# Replacements in an antibody Fv against a HypC/HybG/HupF chaperone

The target is the HypC/HybG/HupF family hydrogenase formation chaperone from Hydrogenedentes bacterium: MCLAIPGKVIQIDESDPTLRMAKVQFAGVIKEISLALTPEVTEGMYVLVHAGMAINAVDEEEAERILEEFEEADMNMEIPPEEPSA

The starting Fv, with heavy and light chains each numbered sequentially: VH: EVQLQQSGPELEKPGASVKISCMASGYTFILHFMNWVKQSNGKSLEWIGNIDPLPDKVRYNQKFKDKATLTVDKSSSTAYMQLKSLTSEDSAVYYCARVETDRLLGQVFDYWGQGTSVTVSS VL: DIVMTQSPATLSVTPGDRVSLSCRASQSIGRGLHWYQQKSHESPRLLIKYATESVIPSRFSGSGSGSDFTLSINSVEPEDVGVYYCQNGKISSLTFGSGTKLEIK

Structure prediction before any mutation:
């Protein structure tokens, strides 16, 4: 099952404009996430992450609701396992 | 070691304003929400509001929306709360408290400042 | 707002007793309930997070989910004197219970 987990964008590396990578915070753990599919994302925004890639920006209310659904389903809310392949 | 060092006690007259500081150390300031809590009569705890240092977003308890103003200075890792138009009802101990993670669900206050006593003389 | 109701207001016990403190939310908060201890002249201290997760190995344990929660102290010691608060951790409606004062007979 592939789950999209909300995380907060803390820092974006703009050094390579064709490969924007972000540090994204999940429950106290920070992972490197690709922003290739989400050019509109800026620091401080929440994103849905799947397979090391941000697929969608979400607001805080939606991020909270998604996390509540995971909690209610008694799912493990641990951070996605790794950064995306460069 | 995580520490939240608050500014010292305040004695003020009715109608004055006071600004309390909470200097954070031992962690990366922008990774955690900062909250403010009022404790009245040595027992009653009330949430005042929180601030997300990135993107500098504030939420207030409706009761305190016209009383408190929350700000941060990221360069000094310091959170501030200003209380205006002081009355005797504002006499209390005020705490800053850090959220364990930037996790929207389950705001857990893992570290608290030592508290700042505000006394408003009548 | 979500109202957090704690009972009893005061609990007088003998050292060695096993005790339970109750916290009830006016609507479901899942596991988003946290417990704090405040000793005289100190700041609150986190004991239990997410209803059941102990922060330090201790005689304290938490149980419950939804709207009914319990903090249990396996064997009360004199150092446990203080006030215990539950907290609803929802970011938009964060509230505390009124506290249970634990004292030794």
């Amino acid at each position: 099952m592939c789950l999209a987990i909300p995380g907060k964008v803390i820092q974006i590396d703009e050094s390579d404009p064709t490969l924007r990578m972000a540090k994204v915070q999940f429950a106290g753990v920070i992972k490197e996430i690709s922003l290739a599919l989400t050019p509109e994302v800026t620091e401080g925004m929440y994103v849905l992450v799947h397979a090391g890639m941000a697929i969608n920006a979400v607001d805080e209310e939606e991020a909270e609701r998604i996390l509540e659904e995971f909690e209610e389903a008694d799912m493990n809310m641990e951070i996605p396992p790794e950064e995306p392949s460069a | 070691e995580v520490q939240l060092q608050q500014s010292g006690p305040e004695l003020e007259k009715p109608g004055a304003s006071v600004k309390i500081s909470c200097m954070a150390s031992g962690y990366t300031f922008i990774l955690h929400f900062m909250n403010w809590v009022k404790q009245s009569n040595g027992k009653s705890l009330e949430w005042i509001g929180n601030i997300d240092p990135l993107p500098d977003k504030v939420r207030y308890n409706q009761k305190f929306k016209d009383k408190a103003t929350l700000t941060v200075d990221k360069s000094s890792s310091t959170a501030y709360m200003q209380l205006k138009s002081l009355t005797s009802e504002d006499s209390a101990v005020y705490y800053c408290a850090r959220v364990e993670t930037d996790r929207l669900l389950g705001q857990v206050f893992d570290y608290w400042g030592q508290g700042t006593s505000v006394t408003v003389s009548s | 707002d979500i109202v957090m109701t704690q009972s009893p207001a005061t609990l007088s016990v003998t050292p060695g007793d096993r005790v339970s403190l109750s916290c009830r939310a006016s609507q479901s908060i899942g596991r988003g309930l946290h417990w704090y201890q405040q000793k005289s002249h100190e700041s609150p201290r986190l004991l239990i997070k997410y209803a059941t997760e102990s922060v330090i190995p201790s005689r304290f344990s938490g149980s419950g989910s939804g709207s009914d929660f319990t903090l249990s102290i396996n064997s009360v010691e004199p150092e446990d004197v203080g006030v215990y608060y539950c907290q609803n951790g929802k970011i938009s409606s964060l509230t505390f219970g009124s506290g249970t004062k634990l004292e030794i007979k």

All structures and changes in binding here are predictions, not measurements.

## What happens with heavy L31G and heavy L105G?

Computed binding goes down sharply. Heavy Leu31 rests against target Ile10 and Ile30 and makes a backbone hydrogen bond to Gln25, while heavy Leu105 lies along helical target residues Leu67, Glu68 and Glu71. The variant cannot be placed reliably. Glycine removes nonpolar surface and loosens loops, so either replacement could be responsible.

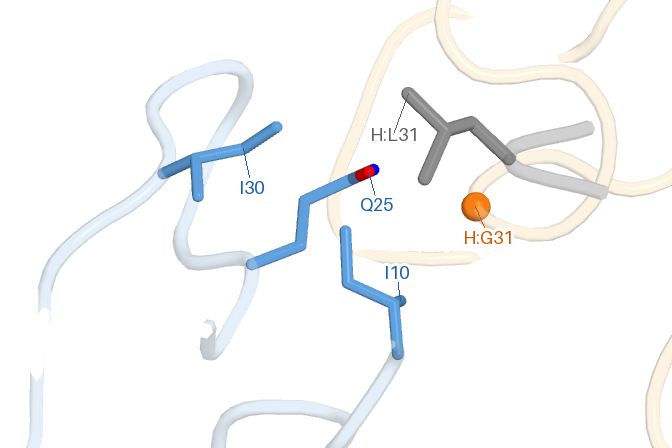
Heavy L31G, with the old residue gray, the new one orange, and target Ile10, Gln25 and Ile30 blue. Dashes in these pictures mark polar contacts in a single prediction; the text goes by what most predictions agree on, which may be fewer bonds.

## How do heavy D52P and heavy L104S fare?

Computed binding goes far down, and the modelled pose is uncertain. Heavy Asp52 forms a salt bridge with target Lys8, which proline cannot do. Heavy Leu104 sits against target Tyr46, Glu60, Ala63 and Glu64, a surface that small, polar serine would probably cover poorly.

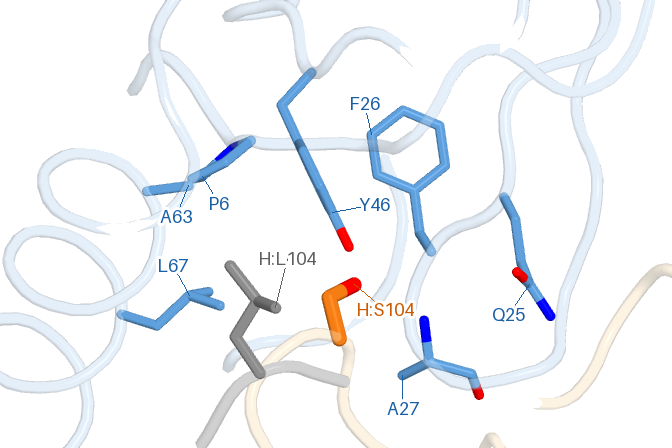
Heavy L104S laid onto the earlier pose, with target Pro6, Tyr46, Ala63 and Leu67.

## What do heavy L54Q and heavy L105T do?

They bring computed binding down. Heavy Leu54 touches target Ile10 and Gly44 and makes a backbone hydrogen bond to Lys8. Both replacements put polar groups where leucines meet the target, which may weaken packing, though no dependable structure shows this.

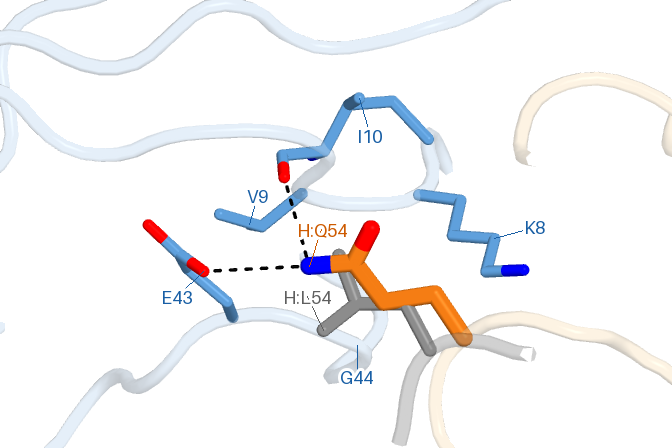
Heavy L54Q beside target Lys8, Ile10 and Gly44.

## What follows from heavy L31Q and light R31Y?

Computed binding goes down. Heavy Gln31 keeps target Ile10 but loses Ile30 and the hydrogen bond to Gln25. Light Tyr31 trades arginine's salt bridge with target Glu71 for a backbone hydrogen bond. The cost may lie in reduced packing, lost charge or both.

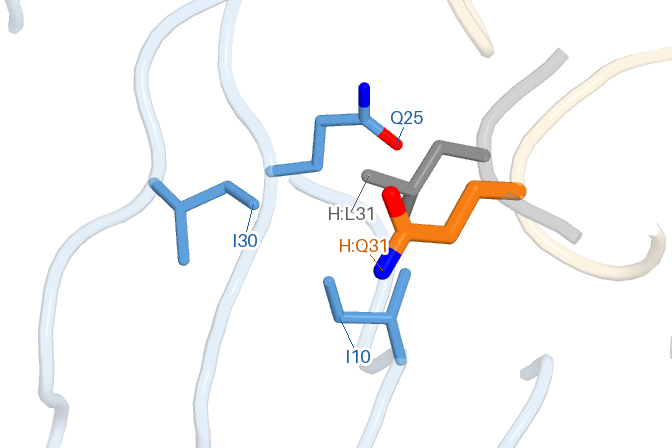
Heavy L31Q with target Ile10, Gln25 and Ile30.

## What is the effect of heavy P55G and heavy T101L?

Computed binding goes down steeply. Heavy Pro55 only grazes target Gly44, and heavy Thr101 fits against the target loop at Ala27 and Gly28. Losing proline's rigidity or crowding that loop might matter, but the new contacts are uncertain.

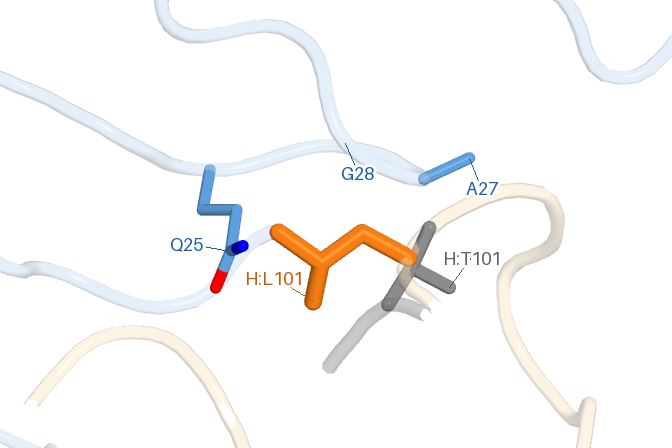
Heavy T101L laid onto the earlier pose, near target Gln25, Ala27 and Gly28.

## What about heavy L104V with light R31Q?

This pair sends computed binding far down, with no trustworthy pose. Valine is shorter than heavy Leu104 and may not span target Tyr46 and the nearby helix. Neutral glutamine cannot keep light Arg31's salt bridge to target Glu71.

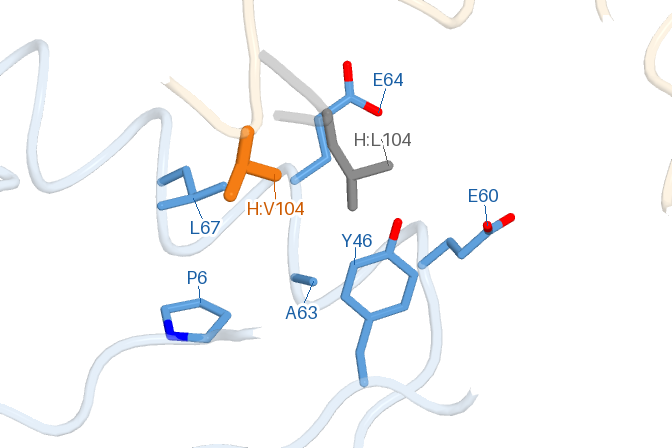
Heavy L104V laid onto the earlier pose, among target Tyr46, Glu60, Ala63 and Glu64.

## What does heavy F33T do?

Computed binding goes up greatly, and this becomes the best design so far. Heavy Phe33 only brushes target Lys8, Tyr46 and Glu60, and threonine makes no lasting contact. Elsewhere, heavy Arg59 gains a salt bridge to target Glu61, heavy Leu104 leaves target Ala63 and reaches Pro6 and Gly7, and heavy Leu105 releases target Leu67 and Glu68. Removing the rigid ring probably lets neighbouring loops settle differently.

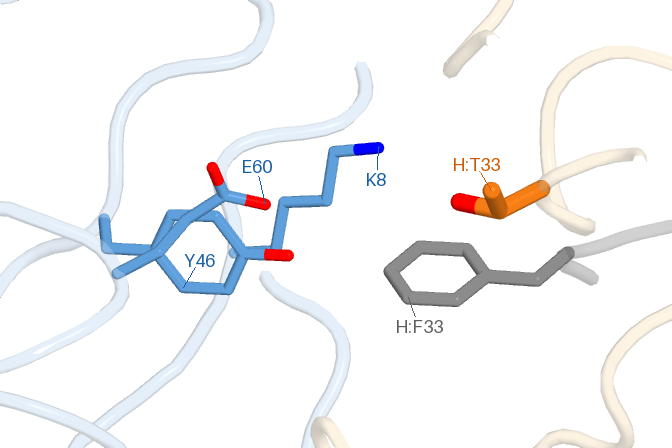
Heavy F33T near target Lys8, Tyr46 and Glu60.

## How does heavy D102E compare?

Computed binding stays about level, so the replacement is not kept. Heavy Asp102 now just skims target Ala27 and Gly28. Glutamate keeps the charge and adds a hydrogen bond between its backbone and that of Gly28, to no clear benefit.

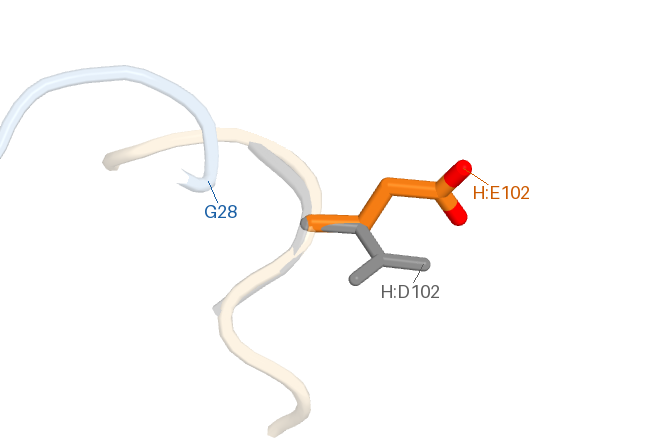
Heavy D102E beside target Gly28.

## What happens with light E53Q?

Computed binding goes down sharply, although neither residue holds a contact with the target. Heavy Thr101 loses its backbone bond to target Gly28, heavy Arg103 its salt bridge to target Glu71, and heavy Leu104 its contact with target Pro6, while heavy Leu105 gains target Glu68 and Glu71. The contacts do not explain how removing this charge causes such shifts.

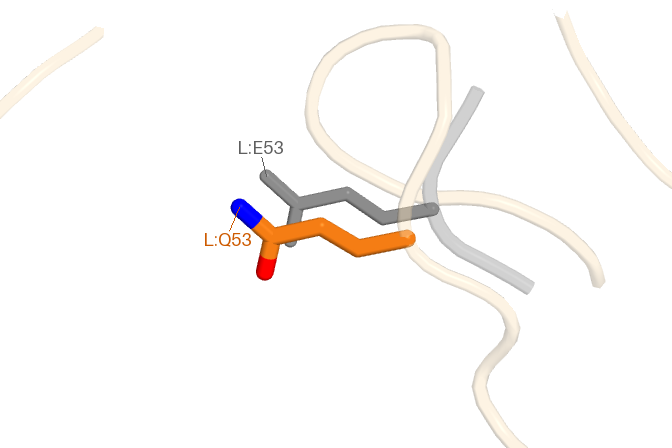
Light E53Q, with no target residue near enough to draw.

## How do heavy D52I and light K90Y fare?

They take computed binding far down and leave the pose unresolved. Isoleucine removes a negative charge near target Glu60, but also the partner of target Lys8. Tyrosine cannot reproduce light Lys90's salt bridge with target Glu68. Losing these charge pairs plausibly outweighs any relief from repulsion.

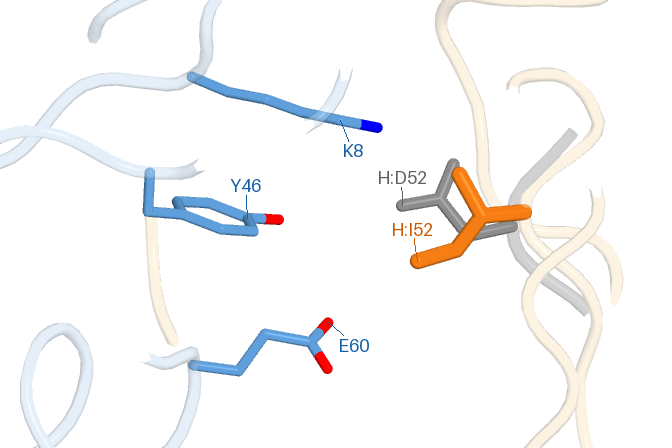
Heavy D52I laid onto the earlier pose, with target Lys8, Tyr46 and Glu60.

## What comes of heavy D102E with light G30L?

Computed binding goes up, and both replacements join heavy F33T. Light Gly30 has no stable contact, whereas leucine lies against target Glu68, Glu71 and Glu72, presumably on their nonpolar stems. Light Arg31 gains a backbone hydrogen bond to target Glu71 and a salt bridge to Asp74, as heavy Arg103 loses its bridge to Glu71. Heavy Glu102 again bonds to target Gly28. Since D102E alone changes little, the leucine probably drives the gain.

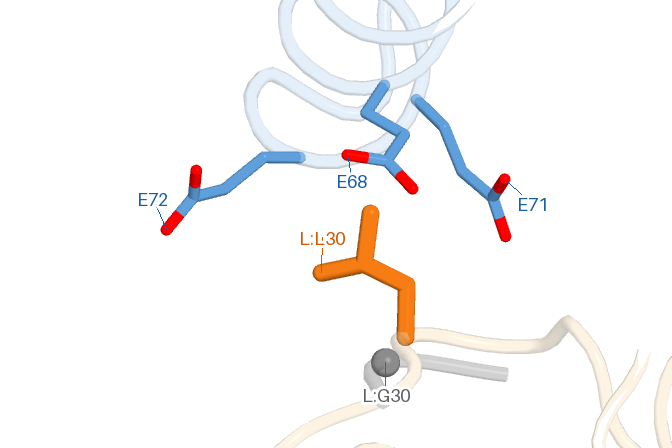
Light G30L with target Glu68, Glu71 and Glu72.

## What do heavy L31V and heavy L105I change?

Computed binding goes down from the best design so far. Heavy Val31 loses target Ile10 and merely grazes Gln25. Heavy Leu105 now lies on target Tyr46, Glu60, Ala63 and Glu64, and isoleucine exchanges Glu60 for Leu67. Heavy Leu104 gains target Gln25, but heavy Lys57 loses its salt bridge to target Glu60. Both new residues are nonpolar, which suggests that shape matters too.

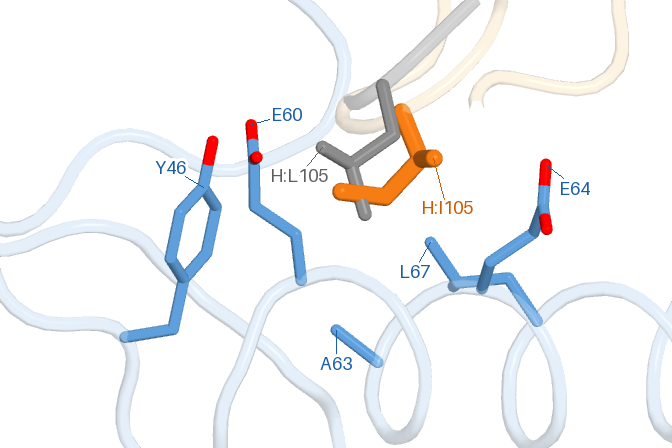
Heavy L105I among target Tyr46, Glu60, Ala63, Glu64 and Leu67.

## What about heavy P55Q and heavy T101Y?

Computed binding goes down a long way. Heavy Gln55 keeps target Gly44 and adds a hydrogen bond to Glu43's backbone. Heavy Tyr101, however, loses threonine's close fit against target Gln25 and its backbone bond to Gly28. Heavy Leu104 and Leu105 gain helix contacts, but Leu104 leaves target Pro6, and heavy Leu54 loses its bond to target Lys8. The larger residues may displace the binder from the strand and loop.

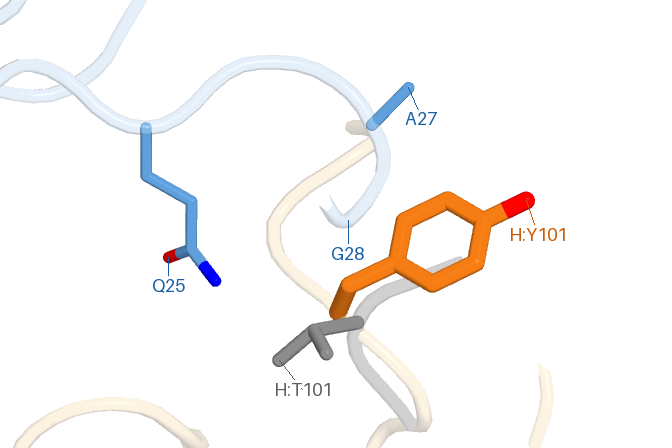
Heavy T101Y beside target Gln25, Ala27 and Gly28.

## What results from heavy K57F and heavy L104V?

In this trial computed binding goes far down, and no convincing complex emerges. Phenylalanine cannot maintain heavy Lys57's salt bridge to target Glu60. Valine may underfill heavy Leu104's place among target Pro6, Gly7, Tyr46 and Leu67.

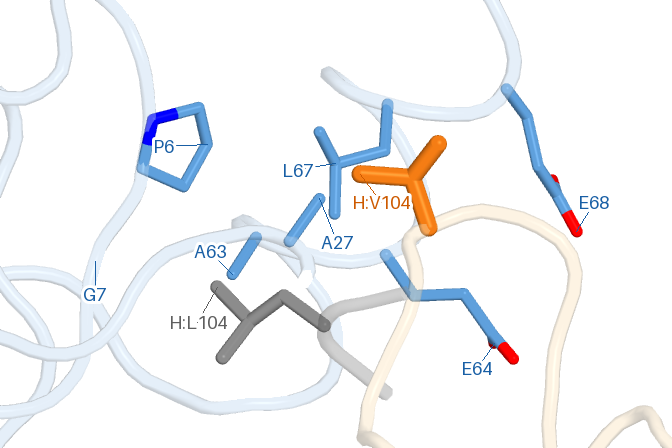
Heavy L104V laid onto the earlier pose, near target Pro6, Gly7 and Leu67.

## How does light I91L fare?

Computed binding is essentially unchanged, so isoleucine stays. Leucine retains the contact with target Glu60 and the backbone hydrogen bond to Glu64, but no longer packs against Glu64. New contacts from heavy Leu104 to target Gln25 and heavy Leu105 to target Leu67 may compensate.

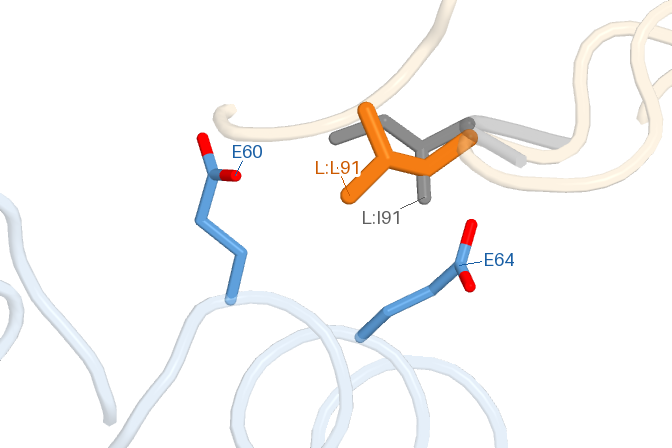
Light I91L beside target Glu60 and Glu64.

## What do heavy T33K and light G89D do?

Computed binding goes up, and both are carried forward. Unlike threonine, the long, flexible heavy Lys33 reaches target Glu60 and forms a salt bridge. Light Asp89, like glycine, hardly meets target Glu64, and light Arg31 loses its bridge to target Asp74. The new charge pair is a plausible explanation, but neither replacement is tested alone.

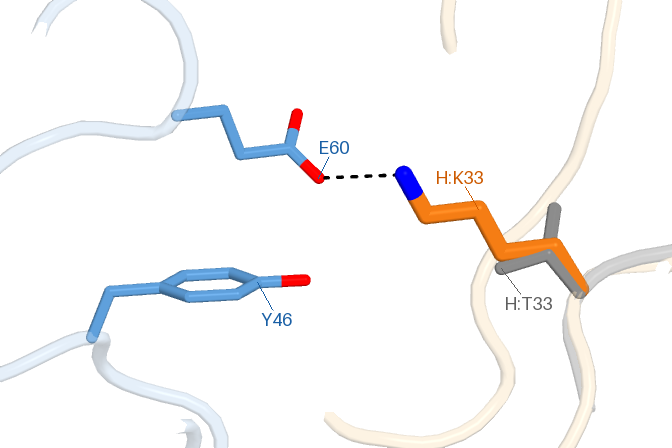
Heavy T33K with target Tyr46 and Glu60.

## What happens with heavy K33H and heavy E102R?

Computed binding goes down, and neither is kept. Histidine, shorter and mostly neutral, loses the salt bridge and only skims target Lys8, Tyr46 and Glu60. Heavy Arg102, like the glutamate it replaces, just brushes target Ala27 and Gly28. Heavy Lys57 gains packing against target Glu60, but heavy Thr101 and light Ile91 lose packing contacts. Either replacement could contribute.

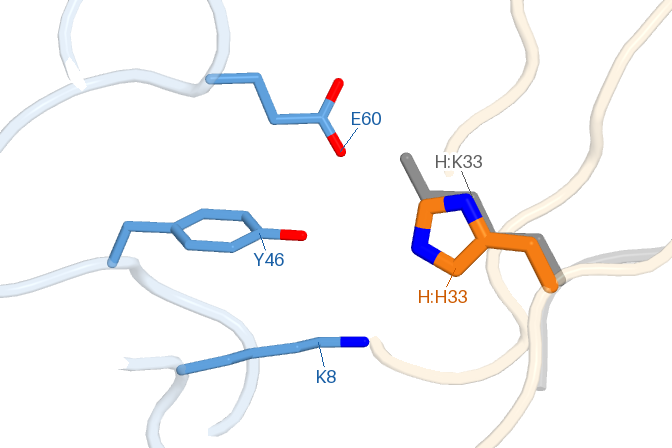
Heavy K33H near target Lys8, Tyr46 and Glu60.

## Which design is best overall?

It carries heavy F33K (by way of threonine), heavy D102E, light G30L and light G89D, and its computed binding is far above that of the start.

Its sequence is: VH: EVQLQQSGPELEKPGASVKISCMASGYTFILHKMNWVKQSNGKSLEWIGNIDPLPDKVRYNQKFKDKATLTVDKSSSTAYMQLKSLTSEDSAVYYCARVETERLLGQVFDYWGQGTSVTVSS VL: DIVMTQSPATLSVTPGDRVSLSCRASQSILRGLHWYQQKSHESPRLLIKYATESVIPSRFSGSGSGSDFTLSINSVEPEDVGVYYCQNDKISSLTFGSGTKLEIK

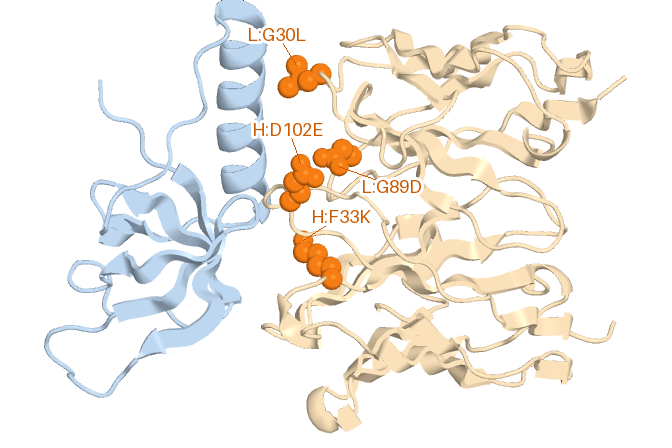
The final complex, with the target pale blue, the binder pale orange and the changed side chains as orange spheres.

## What does this target want from a binder?

The predictions favor a nonpolar core bordered by complementary charges. Heavy Leu104 and Leu105 cover target Tyr46 and its surroundings, heavy Leu31 and Leu54 meet target Ile10, and light Leu30 and Ile91 lie along the target's helical glutamates. Heavy Lys33, Lys57 and Arg59 pair with target Glu60, light Lys90 with target Glu68, and heavy Asp52 with target Lys8. Compact heavy Thr101 holds the target loop at Gly28, and light Arg31 bonds to target Glu71.

They disfavor phenylalanine at heavy 33 and glutamine at light 53, although neither makes much contact. They also argue against shrinking or reshaping the heavy leucines, enlarging heavy 101 and removing salt-bridging side chains, but that evidence comes from paired replacements, so each position's share is uncertain.